The surface covered by the binder, on a nuclear transport factor 2 family protein from Sphaerisporangium, combined aromatic and aliphatic side chains from several strands with a helical edge and loops bearing aromatic and acidic residues.

Target sequence: MDVIERYFQVAQRQDHEGVAACFSEDGVVVDEGRAYRGRPEIQGWREATAGTWTYTVTVLDTEHLGGQEYKAHTLVRGDFPGGEVKLTFRFTLRDGLIARLHIGEQP

Starting 80-residue minibinder: GELPERITIRVEVDGREKELEFRRVDGAYRPSARYRAFSALFRNFLRYAVENGEDEEVRRVAREALEELERRLRERRRRQ

Folding the sequences together gives this model.
């Protein structure tokens, strides 16, 4: 199972430690300009969402951008106003782990 | 008058109340650290609160928070 597939699998079941383990030790998540650096901060980022939103993430398609970069187009549905939003997840891999994940709203 | 250090924004969606706390940090309202899931969800919440906030203070604070969120995103993009 590749690490991108594993990321979405563990994230969907709210396995926050499992999400952090998908990243390299120095990995970073950038969520619309907010950065979370290293596994402890990434785990904390996931844990801080507990109880605020109930949502699902559906991967609509995936692109290989070249080298170690991949993009997943996703649909997020949940109990927030509007009920849905499209997000783009851009992964930079290194040694089979995620070195950088950039998340933003799809244009 | 002075703006509050903290404000709780409440909205009702489909008969269920959703509530988020915001704190004033560096001259702008930002969600409490415990609400750090996807920024887009907070942006959608703020857009809804701007339109549907129960009083003028709530709508104004939501508008300020939304504008600040968008400004910081633009600033970070220019730094690259």
């Amino acid at each position: 199972m590749d690490v991108i597939e594993r990321y979405f699998q563990v994230a969907q079941r709210q396995d926050h430690e499992g999400v952090a383990a998908c990243f390299s030790e120095d990995g970073v998540v950038v969520d619309e300009g907010r950065a979370y650096r290293g596994r402890p901060e990434i785990q904390g980022w996931r844990e801080a969402t507990a109880g605020t939103w109930t949502y699902t993430v559906t991967v609509l398609d995936t692109e290989h951008l070249g080298g170690q970069e991949y993009k997943a187009h996703t649909l997020v549905r949940g109990d927030f106003p509007g009920g849905e939003v499209k997000l783009t997840f851009r992964f930079t891999l290194r040694d089979g782990l995620i070195a950088r994940l950039h998340i933003g709203e799809q244009p | 008058g002075e703006l509050p250090e903290r404000i709780t924004i409440r909205v009702e969606v489909d008969g269920r109340e959703k509530e988020l706390e915001f704190r004033r940090v560096d001259g702008a309202y930002r969600p409490s650290a415990r609400y750090r899931a996807f920024s887009a969800l907070f942006r959608n919440f703020l857009r809804y609160a701007v339109e549907n906030g129960e009083d003028e203070e709530v709508r104004r604070v939501a508008r300020e928070a939304l504008e600040e969120l968008e400004r910081r995103l633009r600033e970070r993009r220019r730094r690259q």

All structures and outcomes were computed rather than measured, with each change judged from the predicted interface. Each candidate was built on and compared with the reference, the best design up to that point.

Candidate 1 made Tyr35His in a binder loop. The tyrosine had no assignable contacts, because the starting design could not be placed reliably on the target. In this variant, the predicted interaction was strengthened, and it became the reference. His35 only grazed target Thr52, too little to explain the gain.

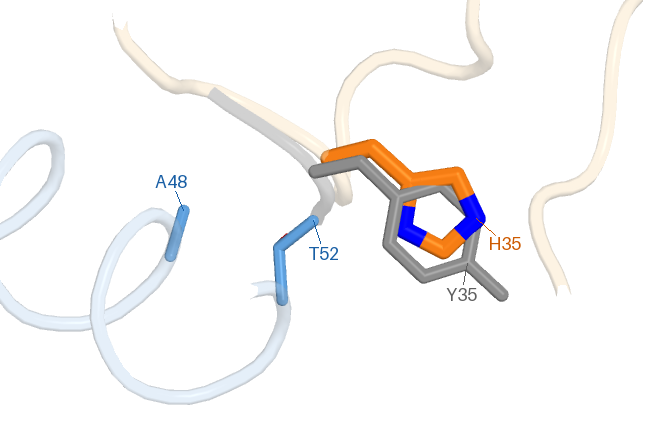
Tyr35His beside target Ala48 and Thr52, with the old side chain gray, the new one orange and target residues blue. Throughout, dashed lines are the polar contacts of just the one model drawn; the description keeps to bonds found in a majority of the models.

Candidate 2 made Leu41Ala/Asn44Met in helix 1, where leucine lay against target Trp53 and Phe80, and asparagine against Phe80. With these changes, the modelled hold loosened. Ala41 kept both partners, while Met44 added target Pro81, Gly82 and Val85. Lost hydrophobic bulk at position 41 may have outweighed those additions, though neither change was tested alone.

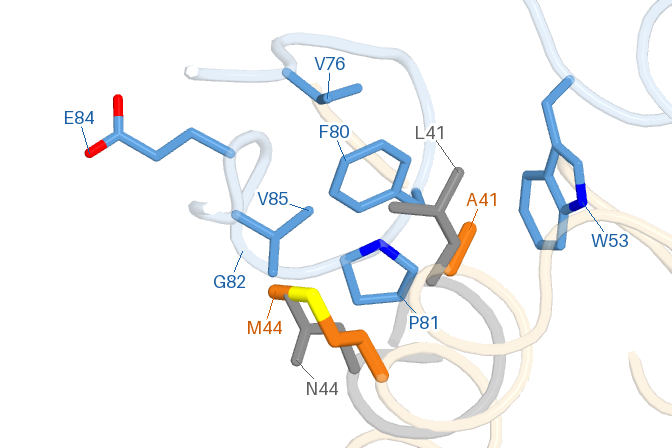
Leu41Ala/Asn44Met among target Trp53, Phe80, Pro81, Gly82 and Val85.

Candidate 3 made Phe45Leu in helix 1, replacing a ring that touched target Trp53 and Pro81. Given this change, the binder was expected to bind worse. No dependable placement emerged, suggesting that leucine could not supply the phenyl ring's broad surface against those two cyclic side chains.

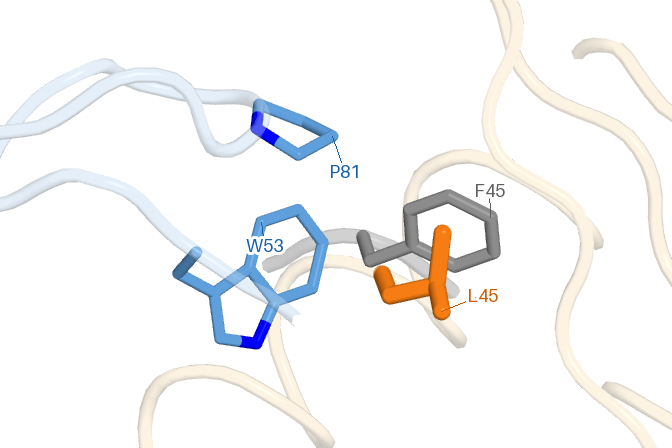
Phe45Leu beside target Trp53 and Pro81.

Candidate 4 made Phe38Leu/Ala40Asn. The loop phenylalanine sat among target Tyr55, Leu87, Phe89 and Ile103, and the helix 1 alanine met target Val85 and Glu105. In this variant, the predicted interaction was weakened, and the binder's position became uncertain. Either poorer filling of the hydrophobic pocket or a larger, polar residue at position 40 could have been responsible.

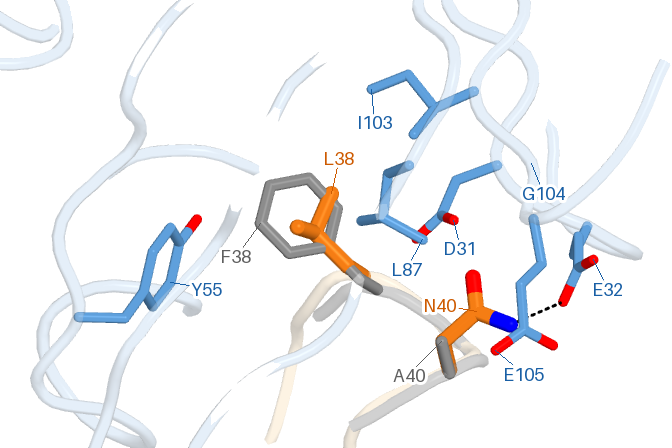
Phe38Leu/Ala40Asn near target Tyr55, Leu87, Ile103 and Glu105.

Candidate 5 made Phe45Pro, again replacing the ring beside target Trp53 and Pro81. With proline, the computed hold loosened sharply, leaving no reliable pose. Proline lacks the backbone hydrogen that a helix uses for bonding, so distortion of helix 1 probably compounded the loss of the aromatic ring.

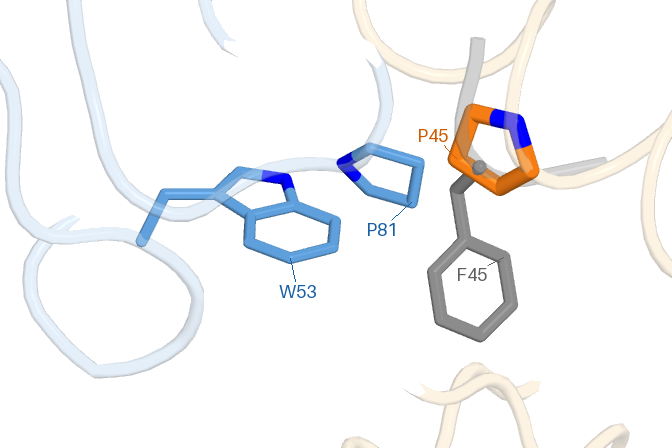
Phe45Pro beside target Trp53 and Pro81.

Candidate 6 made Tyr48Glu, farther along helix 1, where tyrosine rested on target Pro81. Given glutamate, the binder was predicted to bind far better, and the change was kept. Glu48 still touched that proline and formed no salt bridge. Elsewhere, binder Val13 reached target Asp79, and the backbone of binder Arg36 traded a hydrogen bond with target Thr49 for bonds to Thr52 and Trp53. Removing the bulky ring may have let the binder settle more favorably.

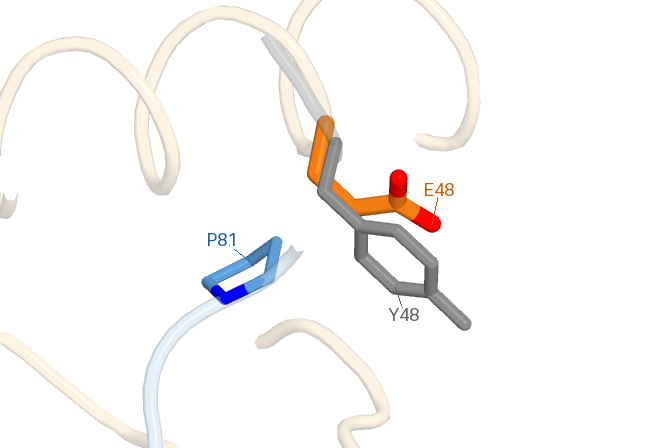
Tyr48Glu beside target Pro81.

Candidate 7 made Leu20Val/Arg76Gln. The strand 2 leucine touched target Trp53, and the helix 2 arginine touched target Gly33. In this variant, the predicted interaction was greatly weakened. Val20 kept its partner and Gln76 hydrogen-bonded to target His102 and the backbones of Glu32 and Ile103, but the contacts gained with Glu48 disappeared. The shorter side chains apparently favored a poorer seating despite the new bonds.

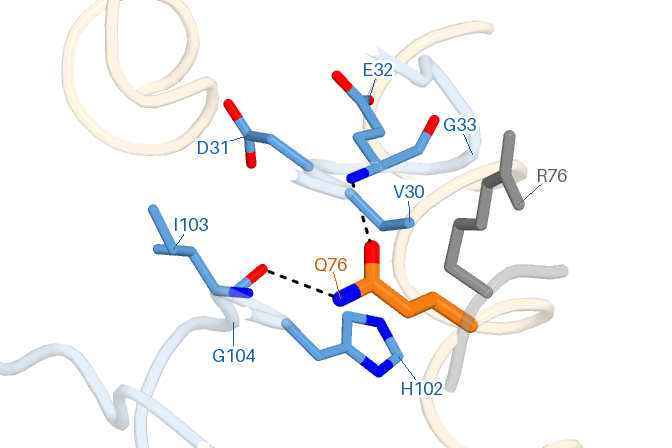
Arg76Gln near target Glu32, Gly33, His102 and Ile103.

Candidate 8 made Lys18Tyr/Arg43Lys. The strand 2 lysine formed a salt bridge with target Asp79, lay on Trp53 and bonded to the Thr52 backbone; the helix 1 arginine paired with target Glu105. With these changes, the modelled hold loosened. Lys43 preserved its charge pair, whereas Tyr18 moved to target Phe80 and Pro81, making the lost polar contacts at position 18 the likelier cause.

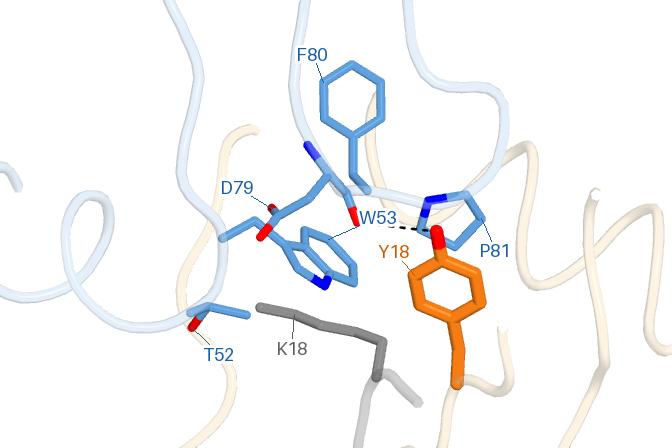
Lys18Tyr near target Thr52, Trp53, Asp79, Phe80 and Pro81.

Candidate 9 made Lys18Gln/Arg36Met, altering the same lysine and a loop arginine that lay along target Tyr36 and Ala48, close to the like charge of target Arg34. Given both, the binder was expected to bind far worse, and it could not be placed with confidence. Any relief of repulsion was presumably outweighed by losing the lysine's salt bridge, the arginine's packing, or both.

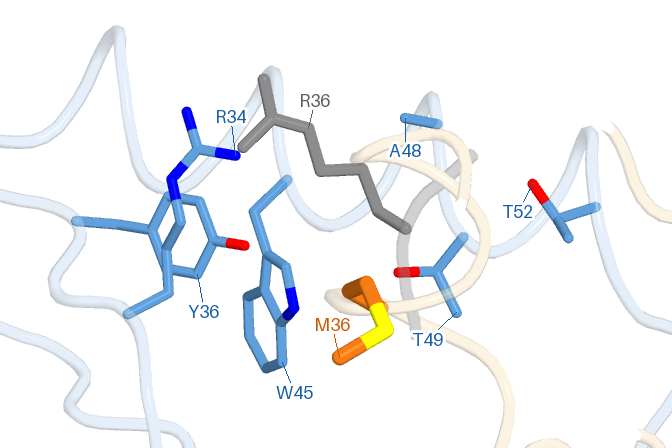
Arg36Met, laid onto the earlier design's pose, near target Arg34, Tyr36, Trp45 and Ala48.

Candidate 10 made Ser39Ala at the start of helix 1, where serine hydrogen-bonded to target Asp31 and the Glu32 backbone. In this variant, the predicted interaction was greatly weakened, and no trustworthy pose remained. Alanine lacks the hydroxyl, which seemed to anchor this particular reference to the target's acidic edge.

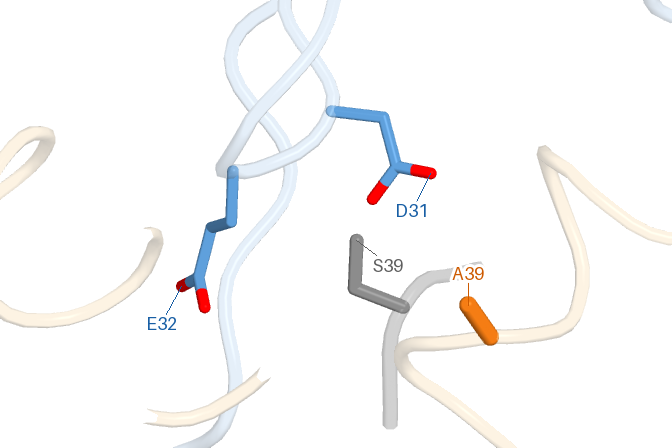
Ser39Ala, laid onto the earlier design's pose, beside target Asp31 and Glu32.

Candidate 11 made Ala37Gly/Phe38Met in the loop. Alanine touched target Trp53, while phenylalanine occupied the hydrophobic pocket, by now also reaching target Trp45 and Val76. With this pair, the computed hold tightened, and both were carried forward. The Gly37 backbone bonded to target Thr49, and Met38 retained target Tyr55, Leu87, Phe89 and Ile103. A more flexible backbone and side chain may together have improved the fit.

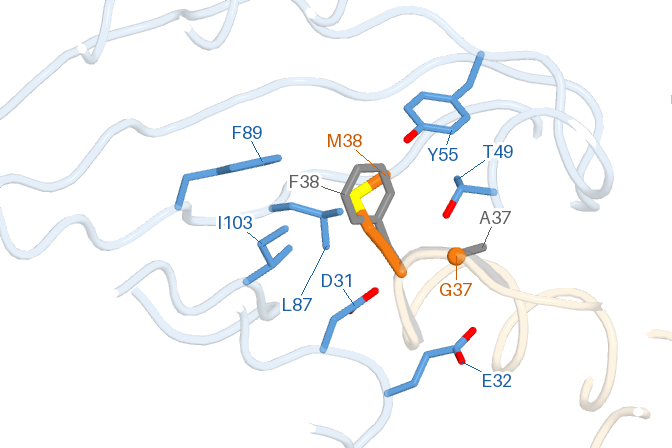
Ala37Gly/Phe38Met among target Thr49, Tyr55, Leu87, Phe89 and Ile103.

Candidate 12 made Val13Lys/His35Leu. The strand 1 valine nestled against target Asp79, Phe80 and Pro81, and the loop histidine against target Thr52. Given these changes, the binder was predicted to bind far worse. Lys13 shifted to target Pro81 and Gly82, Leu35 scarcely reached the threonine, and binder Arg36 lost several contacts. A long, charged residue in valine's compact site may have displaced the binder, although Leu35 could also have contributed.

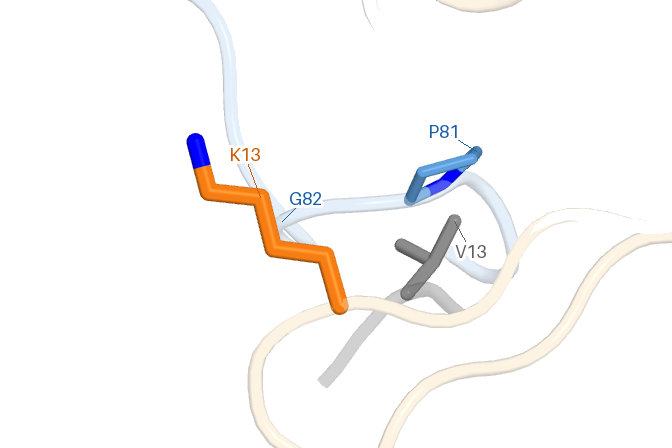
Val13Lys beside target Pro81 and Gly82, with the old binder laid onto the new pose.

Candidate 13 made Ser39Ala/Asn44Leu in helix 1. Serine now touched target Glu32 and bonded to Asp31 only through its own backbone, while asparagine bonded to the backbone of target Pro81. In this variant, the predicted interaction was strengthened, and it became the reference. Ala39 stayed against target Glu32, and Leu44 found nonpolar partners in target Phe80 and Val85. Unlike in candidate 10, the serine hydroxyl had no bond to the target to lose, so its removal probably cost little, while leucine may have added useful packing.

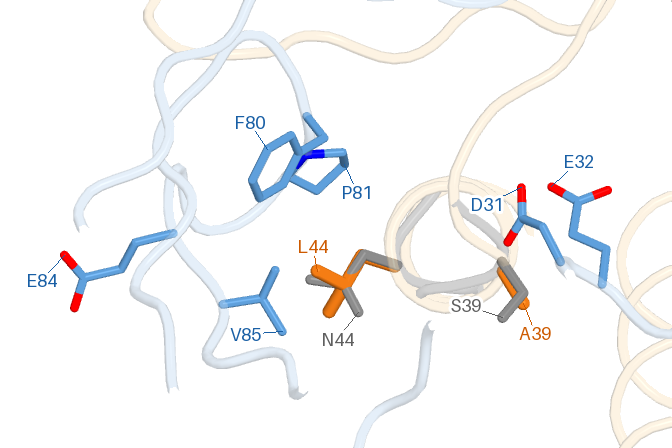
Ser39Ala/Asn44Leu near target Asp31, Glu32, Phe80, Pro81 and Val85.

Candidate 14 made Leu41Pro/Phe45Tyr in helix 1. Leucine contacted target Trp53, Tyr55 and Phe80, whereas phenylalanine now only brushed target Trp53 and Pro81. With these changes, the modelled hold loosened sharply, and the placement became unreliable. Proline plausibly disturbed the helix and its packing, but the tyrosine's effect could not be separated.

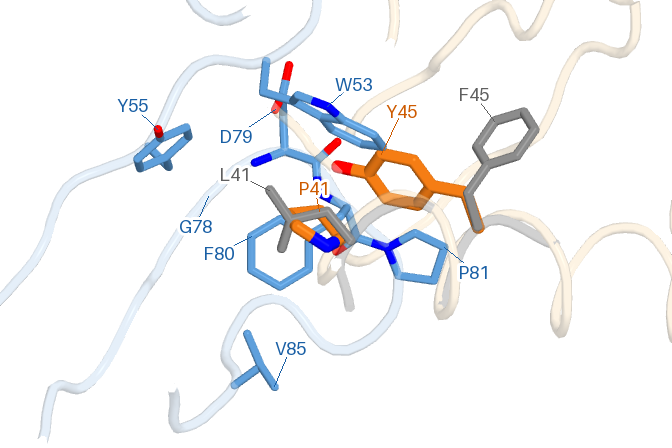
Leu41Pro/Phe45Tyr, laid onto the earlier design's pose, near target Trp53, Tyr55, Phe80 and Pro81.

Candidate 15 made Arg77Lys in helix 2, where arginine just reached target Gln106. Given lysine, the binder was expected to bind about as well, and the reference stood. Lys77 had no persistent target contact, consistent with a peripheral position.

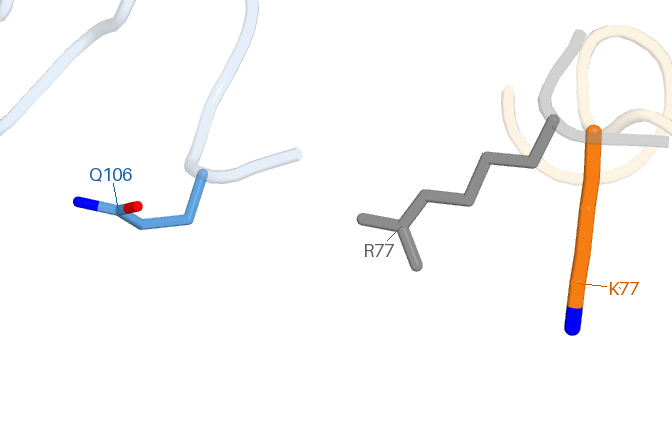
Arg77Lys near target Gln106.

Candidate 16 made Arg30Glu/Leu73Arg, in strand 3 and helix 2, where neither original residue steadily touched the target. In this variant, the predicted interaction was essentially preserved, and the pair was not adopted. Glu30 stayed out of contact, and Arg73 met target Glu32, apparently to little effect.

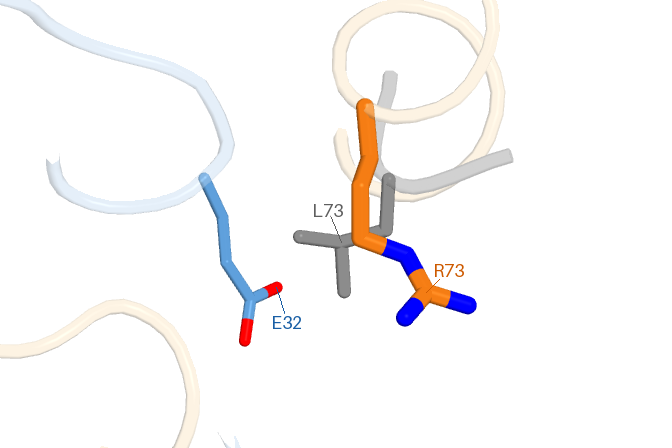
Leu73Arg beside target Glu32.

Candidate 17 made Arg34Glu/Leu73Arg, pairing the same helix 2 change with replacement of a loop arginine that skimmed target Ala48 and Thr52. With this pair, the computed hold loosened greatly. Arg73 formed a salt bridge with target Glu105 and the Glu34 backbone bonded to target Thr52, but binder His35 and Arg36 lost contacts with that threonine. Since Arg73 had been tolerated before, the charge reversal probably unsettled the loop.

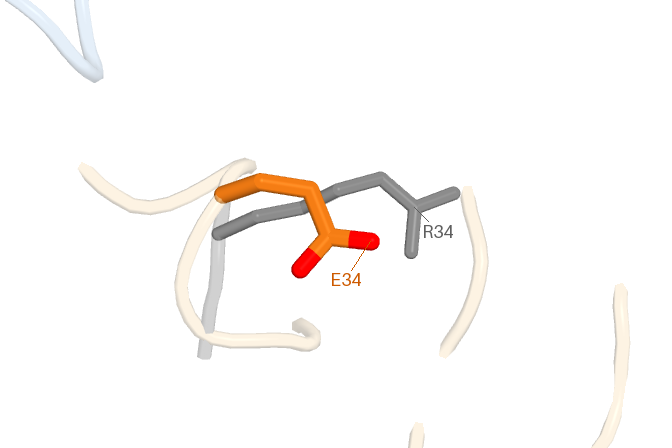
Arg34Glu, with no target residue close enough to be drawn.

Candidate 18 made Leu41Tyr, at the helix 1 position facing target Trp53, Tyr55 and Phe80. Given tyrosine, the binder was predicted to bind far worse. Tyr41 kept those partners and added target Val76, yet binder His35 and Arg36 again lost contacts with target Thr52. The larger ring seemed to fit only at the neighboring loop's expense.

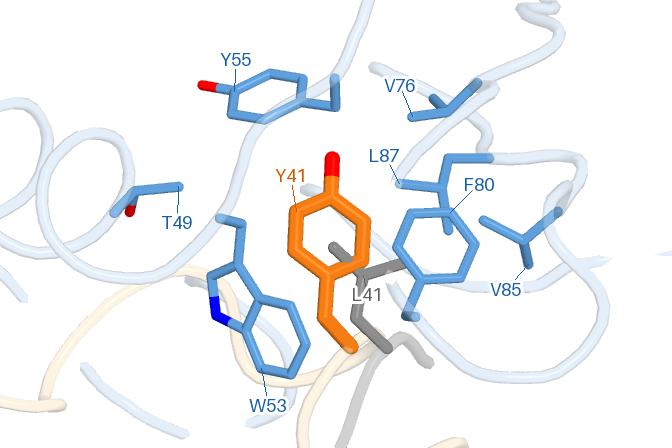
Leu41Tyr among target Trp53, Tyr55, Val76 and Phe80.

The best design was candidate 13, carrying Tyr35His/Ala37Gly/Phe38Met/Ser39Ala/Asn44Leu/Tyr48Glu. It had a confidently modelled interface and was predicted to bind far better than the start.

Final sequence: GELPERITIRVEVDGREKELEFRRVDGAYRPSARHRGMAALFRLFLREAVENGEDEEVRRVAREALEELERRLRERRRRQ

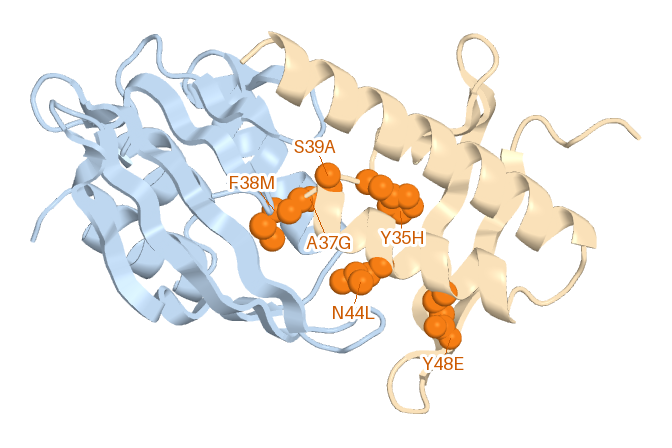
The final complex, with the target pale blue, the binder pale orange and side chains differing from the start as orange spheres.

Overall, the predictions favored a hydrophobic center of moderately sized binder side chains: Met38, alongside Gly37, against target Tyr55, Leu87 and Ile103; Leu41 against target Trp53, Tyr55 and Phe80; and Leu44 against target Phe80 and Val85. Near target Pro81, they preferred phenylalanine at position 45 and glutamate over tyrosine at 48. Around this center, the better designs kept a compact Val13, Leu20 on target Trp53, Arg76 by target Gly33, positive charges at 18 and 43 facing target Asp79 and Glu105, and His35 and the Arg36 backbone against target Thr52.

The predictions disfavored proline in helix 1, tyrosine at 41, and removal of the Ser39 hydroxyl while it still bonded to the target. Less certainly, because they came in pairs, they also disfavored alanine at 41, lysine at 13, glutamate at 34 and a neutral residue at 18. Extra local contacts did not pay when the binder's loop lost its grip around target Thr52 and Trp53.